The target is a phage DNA-binding protein, or possibly one domain of it. Its binding site is largely helical, with aromatic and aliphatic side chains interspersed among polar and charged ones.

Target sequence: MRSAKTSLKLDEWRKRKGYTQISFAKKLGVSPSTYNIWENNPEMIKPKDAFKIAESLEVSIDEIIFLKEQSYFKYVLIEELNDRATTTK

The binder is a 71-residue miniprotein with two helices joined by a loop.

Starting sequence: SIEEKYKETIARLEANIKENEEILAQLEEFEKEGRVDKEIVKRLKKLIKDQKKFLKEFKKLFEEWLKENSQ

Computed backbone of the complex, before any changes:
Amino acid sequence: MRSAKTSLKLDEWRKRKGYTQISFAKKLGVSPSTYNIWENNPEMIKPKDAFKIAESLEVSIDEIIFLKEQSYFKYVLIEELNDRATTTK
Amino acid sequence: SIEEKYKETIARLEANIKENEEILAQLEEFEKEGRVDKEIVKRLKKLIKDQKKFLKEFKKLFEEWLKENSQ
């Protein structure tokens, strides 16, 4: 039941860079449980911490924060535009 | 540089907000046509509000960095 493919999630970026949750939490100076919460709830990450994560993973903050919600709304719009296009034949 | 990274991040966040505002305008039209649920429009408005709050806090972080790192 997987949705359409979107940009990489935080855990995928972390794994791509070769970190475990524990090793990345240590690099960031936070507990593994704190980091785990962030991976599952990126909206809870404060700007200072988000900047540090983005630097460590060599990605932009917008690829970490709000990504899931932004992808959803883009998808909704594309579906409605496609429906409209098929009715204008 | 760190200063350039701050500026780039701000520019990208601003662009994302603008894109979402454009999406919102279009989804609001679809809502009026009964094609999109009101709840979806409300959730996008919430997202834009959260993005603007995050951006405001991020700009404050940059201003603090500038004060500590300016001549």
């Amino acid at each position: 039941m997987r949705s359409a493919k979107t940009s990489l999630k935080l855990d995928e970026w972390r794994k791509r860079k070769g970190y475990t949750q524990i090793s990345f939490a240590k690099k960031l100076g936070v507990s593994p449980s704190t980091y785990n919460i962030w991976e599952n709830n990126p909206e809870m990450i404060k700007p200072k911490d988000a900047f540090k994560i983005a630097e460590s993973l060599e990605v932009s903050i917008d690829e970490i924060i709000f990504l899931k919600e932004q992808s959803y709304f883009k998808y909704v719009l594309i579906e409605e535009l496609n429906d409209r296009a098929t009715t204008t034949k | 540089s760190i200063e350039e990274k701050y500026k780039e991040t701000i520019a990208r966040l601003e662009a994302n907000i603008k894109e979402n505002e454009e999406i919102l305008a279009q989804l609001e039209e679809f809502e009026k046509e009964g094609r999109v649920d009101k709840e979806i429009v409300k959730r996008l408005k919430k997202l834009i509000k959260d993005q603007k709050k995050f951006l405001k806090e991020f700009k404050k972080l940059f201003e603090e960095w500038l004060k500590e790192n300016s001549q």

All structures here are predicted, and every verdict on binding is computed from them rather than measured. Target residues are always identified as such; all others belong to the binder. The starting design is the first running best.

## Mutant 1

With E19→I, E57→W and L61→E, predicted binding is much weaker. In the starting design, E19 on the first helix hydrogen-bonds to target Q70 and forms a salt bridge with target K74. On the second helix, E57 only grazes target P47, and L61 rests against target K48. Isoleucine cannot replace the polar bonds of E19, but the mutant has no reliable bound structure, and any of the substitutions could be responsible.

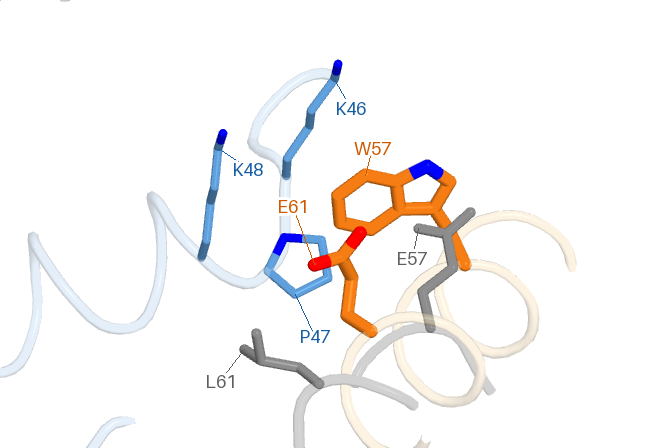
E57→W and L61→E near target K46, P47 and K48, with old side chains in gray, new ones in orange and target residues in blue. Here and below, any dashes link polar atoms that lie close in one sampled model; only those that persist from model to model count as bonds in the text.

## Mutant 2

T9→I, R12→K and F30→L lower predicted affinity, so the starting design stays. Along the first helix, T9 touches target I61, R12 bonds to target S60 and D62, and F30 covers target L77, E80, L81 and R84. Lysine keeps the charge of arginine but has fewer hydrogen-bond donors, and leucine offers less surface than phenylalanine. Either could matter, although the new contacts are uncertain.

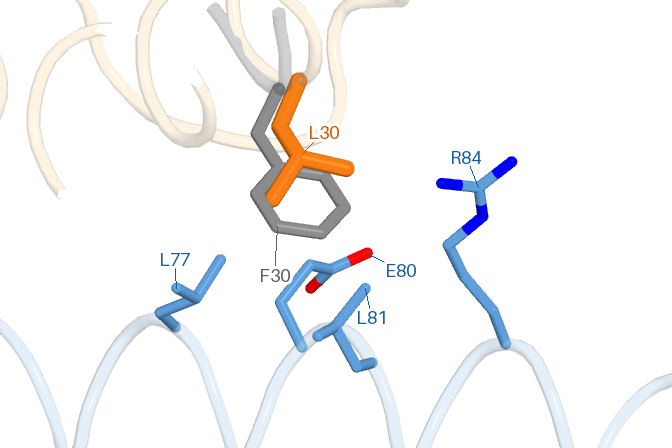
F30→L beside target L77, E80, L81 and R84.

## Mutant 3

K5→F and L47→F improve the modelled interface, and this mutant becomes the running best. Where K5 meets only target F51, F5 also reaches target A54 and E55. On the second helix, F47 keeps the leucine's contacts with target F66, E69 and F73 and adds target Q70. Elsewhere, L13 gains target F66 and L27 gains target V76, while E19 and I23 stop packing against target K74. Both new rings adjoin target aromatics, a plausible source of the gain, but their contributions cannot be separated.

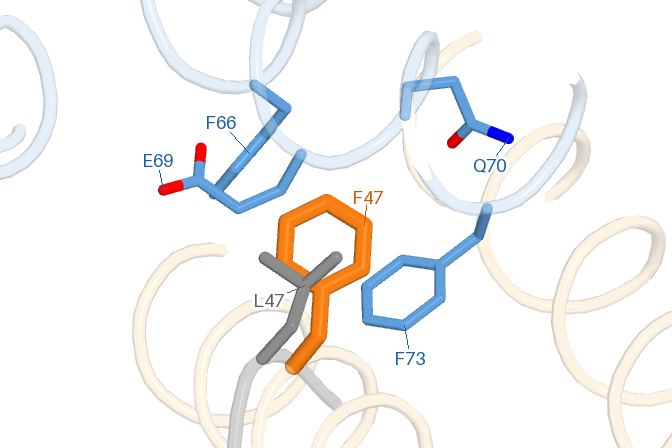
L47→F among target F66, E69, Q70 and F73.

## Mutant 4

L27→F is predicted to stabilize the complex and is carried forward. Late in the first helix, L27 lies against target V76 and L77; the larger ring retains both and extends to target F73. Fuller coverage of this hydrophobic patch apparently outweighs the contacts lost between F30 and target L81 and between I40 and target F73.

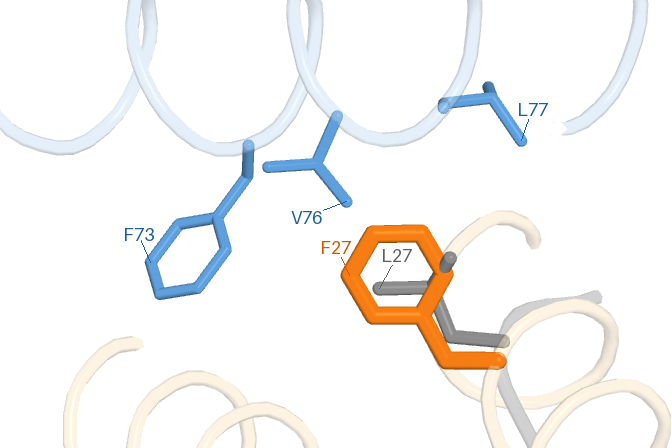
L27→F with target F73, V76 and L77.

## Mutant 5

I23→M leaves predicted affinity essentially unchanged, and isoleucine is retained. I23 touches target L77, and the longer methionine reaches target F73 as well. The cost of ordering a flexible side chain may offset the added packing.

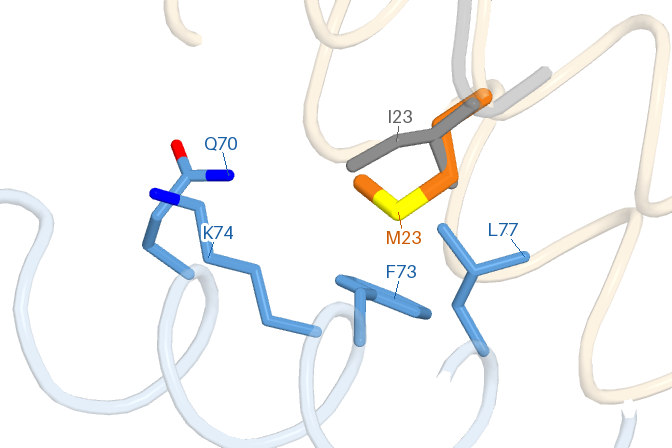
I23→M near target Q70, F73, K74 and L77.

## Mutant 6

Predicted affinity falls sharply with E19→W and E33→D. In the running best, E19 only brushes target K74, while E33, at the end of the first helix, pairs with target R84. The mutant cannot be placed with confidence. Tryptophan adds bulk and removes a negative charge near the target lysine, and aspartate may be too short for the salt bridge.

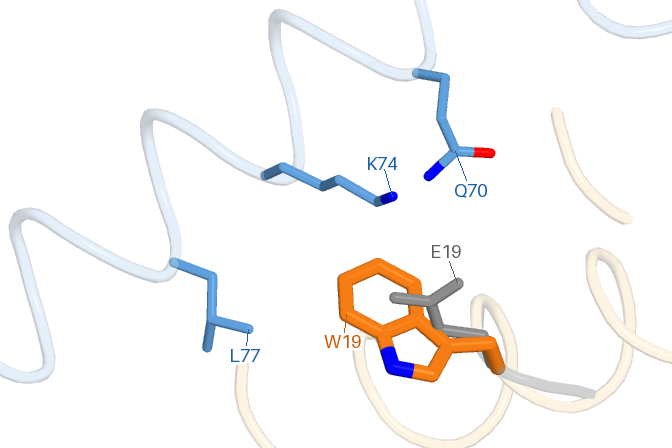
E19→W, overlaid on the earlier design's pose, with target Q70, K74 and L77.

## Mutant 7

E19→K, F30→L and E33→P make the modelled interface deteriorate severely. No dependable complex emerges, but each substitution has a possible cost. Lysine brings a like charge toward target K74, and leucine shrinks the side chain lying on target L77 and E80. Proline removes the charge that pairs with target R84 and may distort the helix end.

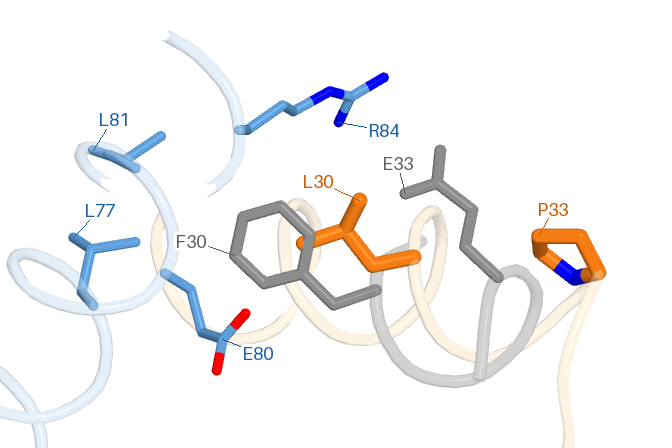
F30→L and E33→P, overlaid on the earlier design's pose, with target L77, E80, L81 and R84.

## Mutant 8

For R12→K with L44→N, predicted binding is far weaker. R12 hydrogen-bonds to target S60 and forms salt bridges with target D62 and E63, while L44 on the second helix sits against target F73. The new contacts are unresolved. Lysine may fail to sustain the polar network, and asparagine is probably a poor replacement for leucine against an aromatic ring.

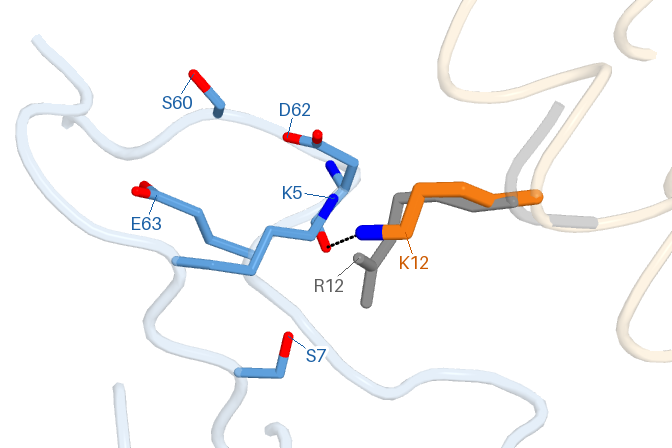
R12→K with target K5, S7, S60, D62 and E63.

## Mutant 9

R43→F alone is predicted to destabilize the complex greatly. From the second helix, R43 lies along target Y72 and F73 and forms a salt bridge with target E69. Phenylalanine might suit the aromatic neighbours, but it cannot pair with the acid. The charge therefore seems important, though there is no trustworthy mutant structure to confirm this.

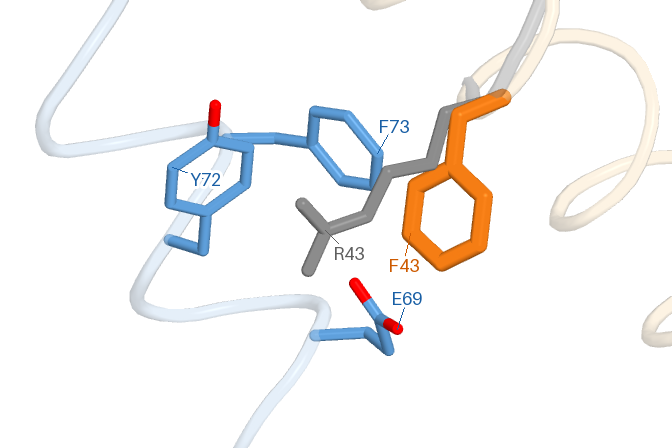
R43→F, overlaid on the earlier design's pose, with target E69, Y72 and F73.

## Mutant 10

Predicted affinity is much lower with L13→Y and N20→E. On the first helix, L13 contacts target F66 and N20 hydrogen-bonds to target Q70. Tyrosine could crowd the interface, and glutamate could partly bury a charge. With the binding mode uncertain, neither explanation is established.

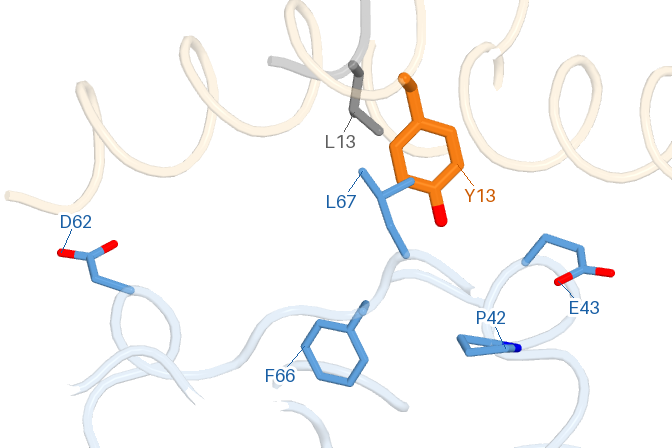
L13→Y near target P42, E43, D62, F66 and L67.

## Mutant 11

With T9→Q, predicted affinity rises, giving a new running best. T9 simply rests against target I61. Glutamine preserves that contact, reaches target S60 and hydrogen-bonds to the backbone of target I61. Its longer reach and terminal amide probably explain the gain, which comes even though R12 loses its salt bridge to target E63.

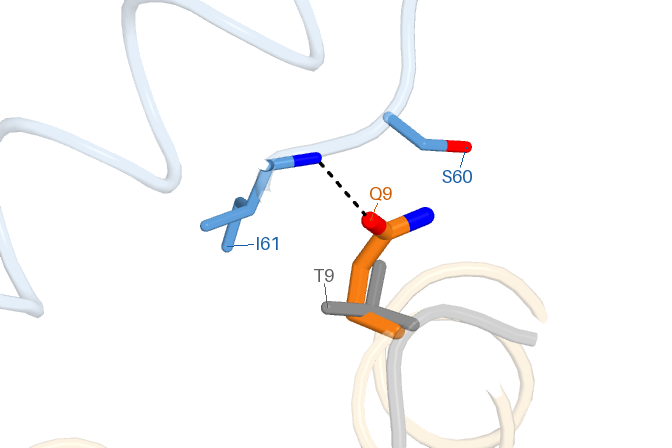
T9→Q beside target S60 and I61.

## Mutant 12

E31→N makes no appreciable difference to predicted binding and is not kept. Neither side chain at this first-helix position engages the target steadily, which fits the neutral result. R35 in the loop stops packing against target R84, at no evident cost.

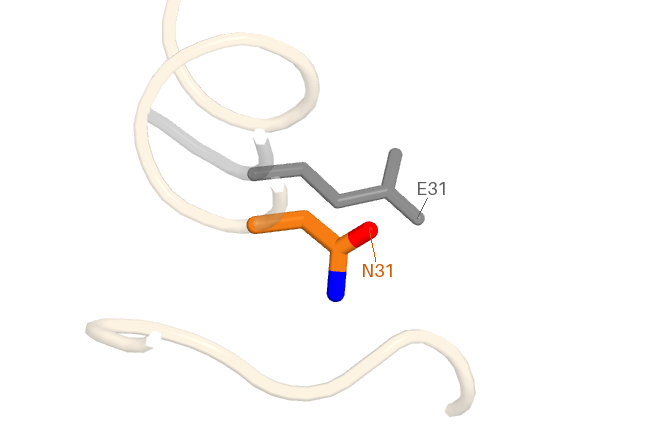
E31→N, with no target residue close enough to be drawn.

## Mutant 13

The modelled interface deteriorates markedly under Q9→L, N20→T and F47→I. Leucine cannot make the side-chain bond from Q9 to the backbone of target I61, and threonine may miss the bond from N20 to target Q70. Isoleucine removes the ring that meets target F66 and F73. The mutant has no convincing placement, so the loss cannot be apportioned.

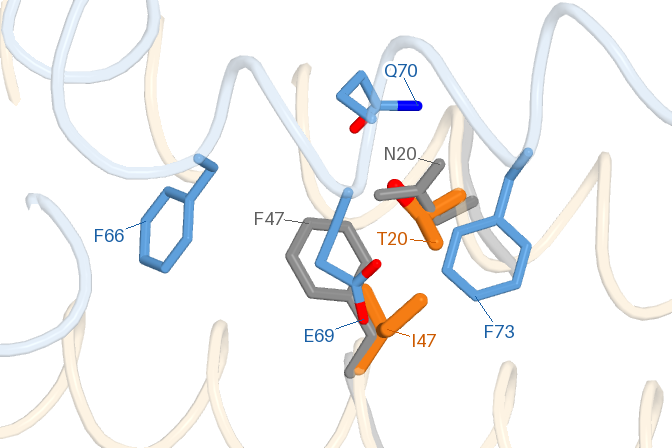
F47→I and N20→T, overlaid on the earlier design's pose, with target F66, E69, Q70 and F73.

## Mutant 14

E33→Q, R35→A and R43→I leave predicted binding far weaker. The original residues form salt bridges with target R84, E80 and E69, respectively, and every replacement is neutral. Although the new geometry is uncertain, the result agrees with R43→F in suggesting that charge pairing matters in and around the binder's loop.

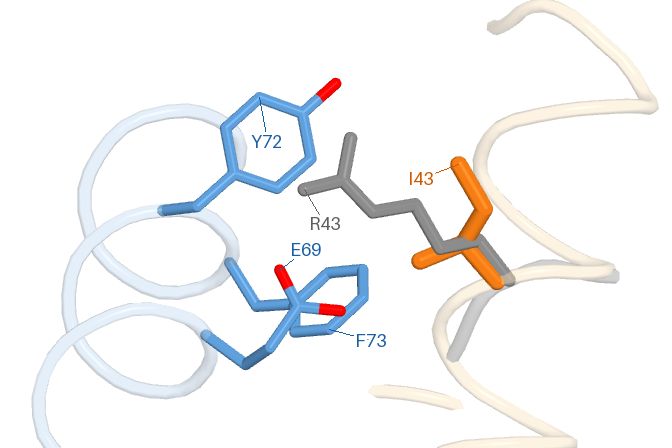
R43→I, overlaid on the earlier design's pose, with target E69, Y72 and F73.

## Mutant 15

Predicted affinity falls steeply with F5→K, Y6→F and L44→Q. F5 packs against target F51, A54 and E55, and L44 against target F73, whereas neither K5 nor Q44 holds a lasting contact. F6 meets target F51 as the tyrosine does. Lost hydrophobic packing at positions 5 and 44 is thus the likelier cause.

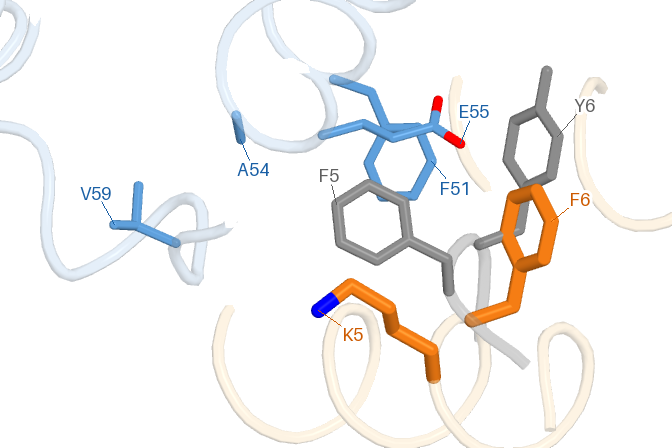
F5→K and Y6→F near target F51, A54, E55 and V59.

## Mutant 16

Together, N16→L, N20→S and I40→L make predicted binding stronger, and all three enter the running best. N16 only skims target D62 and Q70, while L16 packs against target F66 and Q70. S20 preserves the hydrogen bond to target Q70, and L40 turns a marginal contact with target Y72 into steady packing.

E19 and Q51 also gain hydrogen bonds to target Q70, and I23 regains target K74, although F30 loses target R84 and R43 loses target Y72. A closer fit around target Q70 may underlie the gain, but no single substitution can be credited.

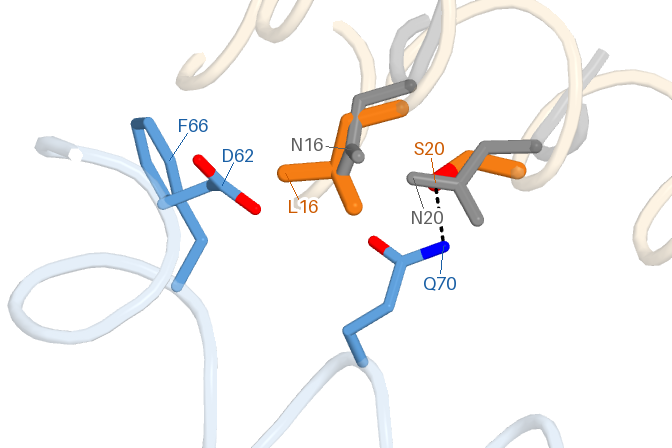
N16→L and N20→S with target D62, F66 and Q70.

## Mutant 17

D50→L is predicted to destabilize the complex substantially. On the second helix, D50 scarcely reaches target F66, whereas leucine packs against it. Meanwhile, L16 trades target F66 for target D62, Q9 loses its packing against target I61, and R12 loses its packing against target D62; R43 regains target Y72. The new leucine may unsettle the first helix's fit, although these shifts do not clearly explain so large a loss.

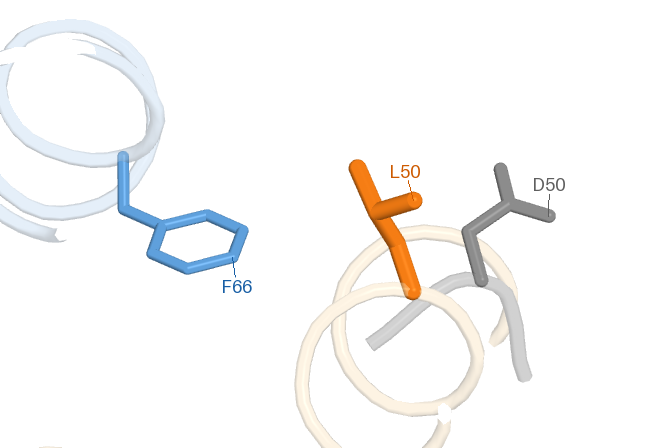
D50→L beside target F66.

## Mutant 18

With R12→W, predicted affinity is far lower. R12 packs against target S60 and D62, hydrogen-bonding to the first and forming a salt bridge with the second. The tryptophan mutant yields no reliable complex. Its bulky, neutral ring presumably cannot satisfy this polar, acidic patch, and the earlier mutants containing R12→K hint that charge alone may not suffice.

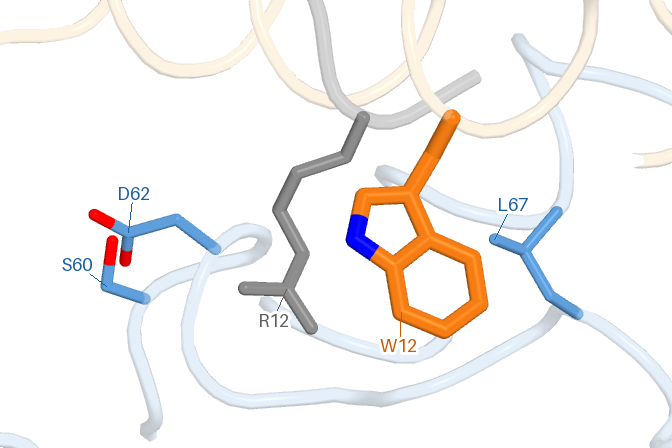
R12→W near target S60, D62 and L67.

## Mutant 19

S20→D, Q26→Y and F54→V cause a large deterioration of the modelled interface. D20 still hydrogen-bonds to target Q70, but E19 no longer does. Y26 keeps target L77 and adds target L81. On the second helix, V54 retains target P47, I65 and F66 but loses target A50 and I61. An underfilled hydrophobic patch, or a new charge next to E19, may outweigh gains elsewhere, including a salt bridge from E29 to target R84.

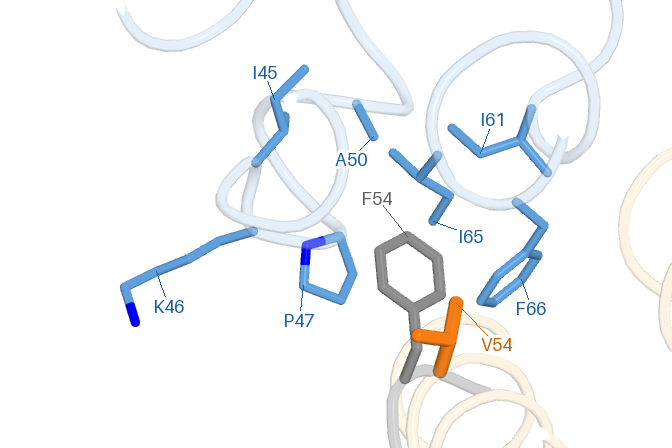
F54→V among target I45, K46, P47, A50, I61, I65 and F66.

## What the target wants

The overall best is mutant 16, which carries K5→F, T9→Q, N16→L, N20→S, L27→F, I40→L and L47→F. Its predicted binding is much stronger than that of the starting design, and its interface is modelled with confidence.

Final sequence: SIEEFYKEQIARLEALIKESEEILAQFEEFEKEGRVDKELVKRLKKFIKDQKKFLKEFKKLFEEWLKENSQ

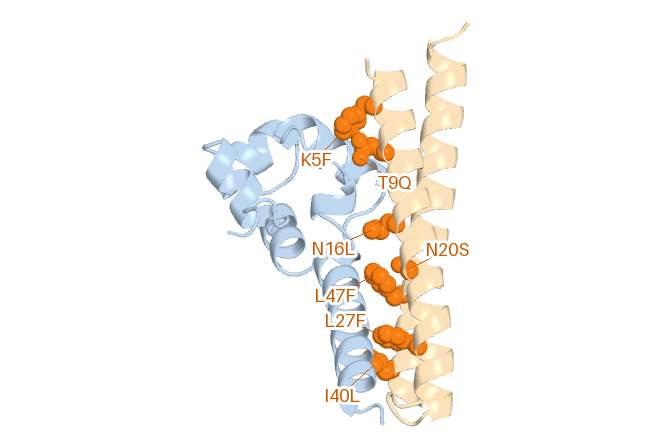
The final complex, with the target in pale blue, the binder in pale orange and side chains that differ from the start as orange spheres.

The predictions favor large hydrophobic side chains over two regions of the target. F5, Y6, F54 and F58 cover the surface around target P47, F51 and I61, while L13, L16, F27, F30, L44 and F47 follow the strip through target F66, F73 and L77. Among these, only the benefit of F27 is isolated; the others are supported by combined substitutions or by contacts alone.

They also favor well-matched polar groups: glutamine at position 9 for the backbone of target I61, arginine at 12 for target S60 and D62, and arginine at 43 for target E69. E19, Q51 and a small neutral residue at 20 supply hydrogen bonds to target Q70, while E33 and R35 complement target R84 and E80.

The predictions disfavor replacing R12 or R43 with an aromatic residue, or D50 with leucine. Less directly, they argue against shrinking the interface phenylalanines, making position 44 polar, or removing the acid at 19. Added hydrophobic bulk is favored where it extends existing packing and leaves the main polar pairings intact.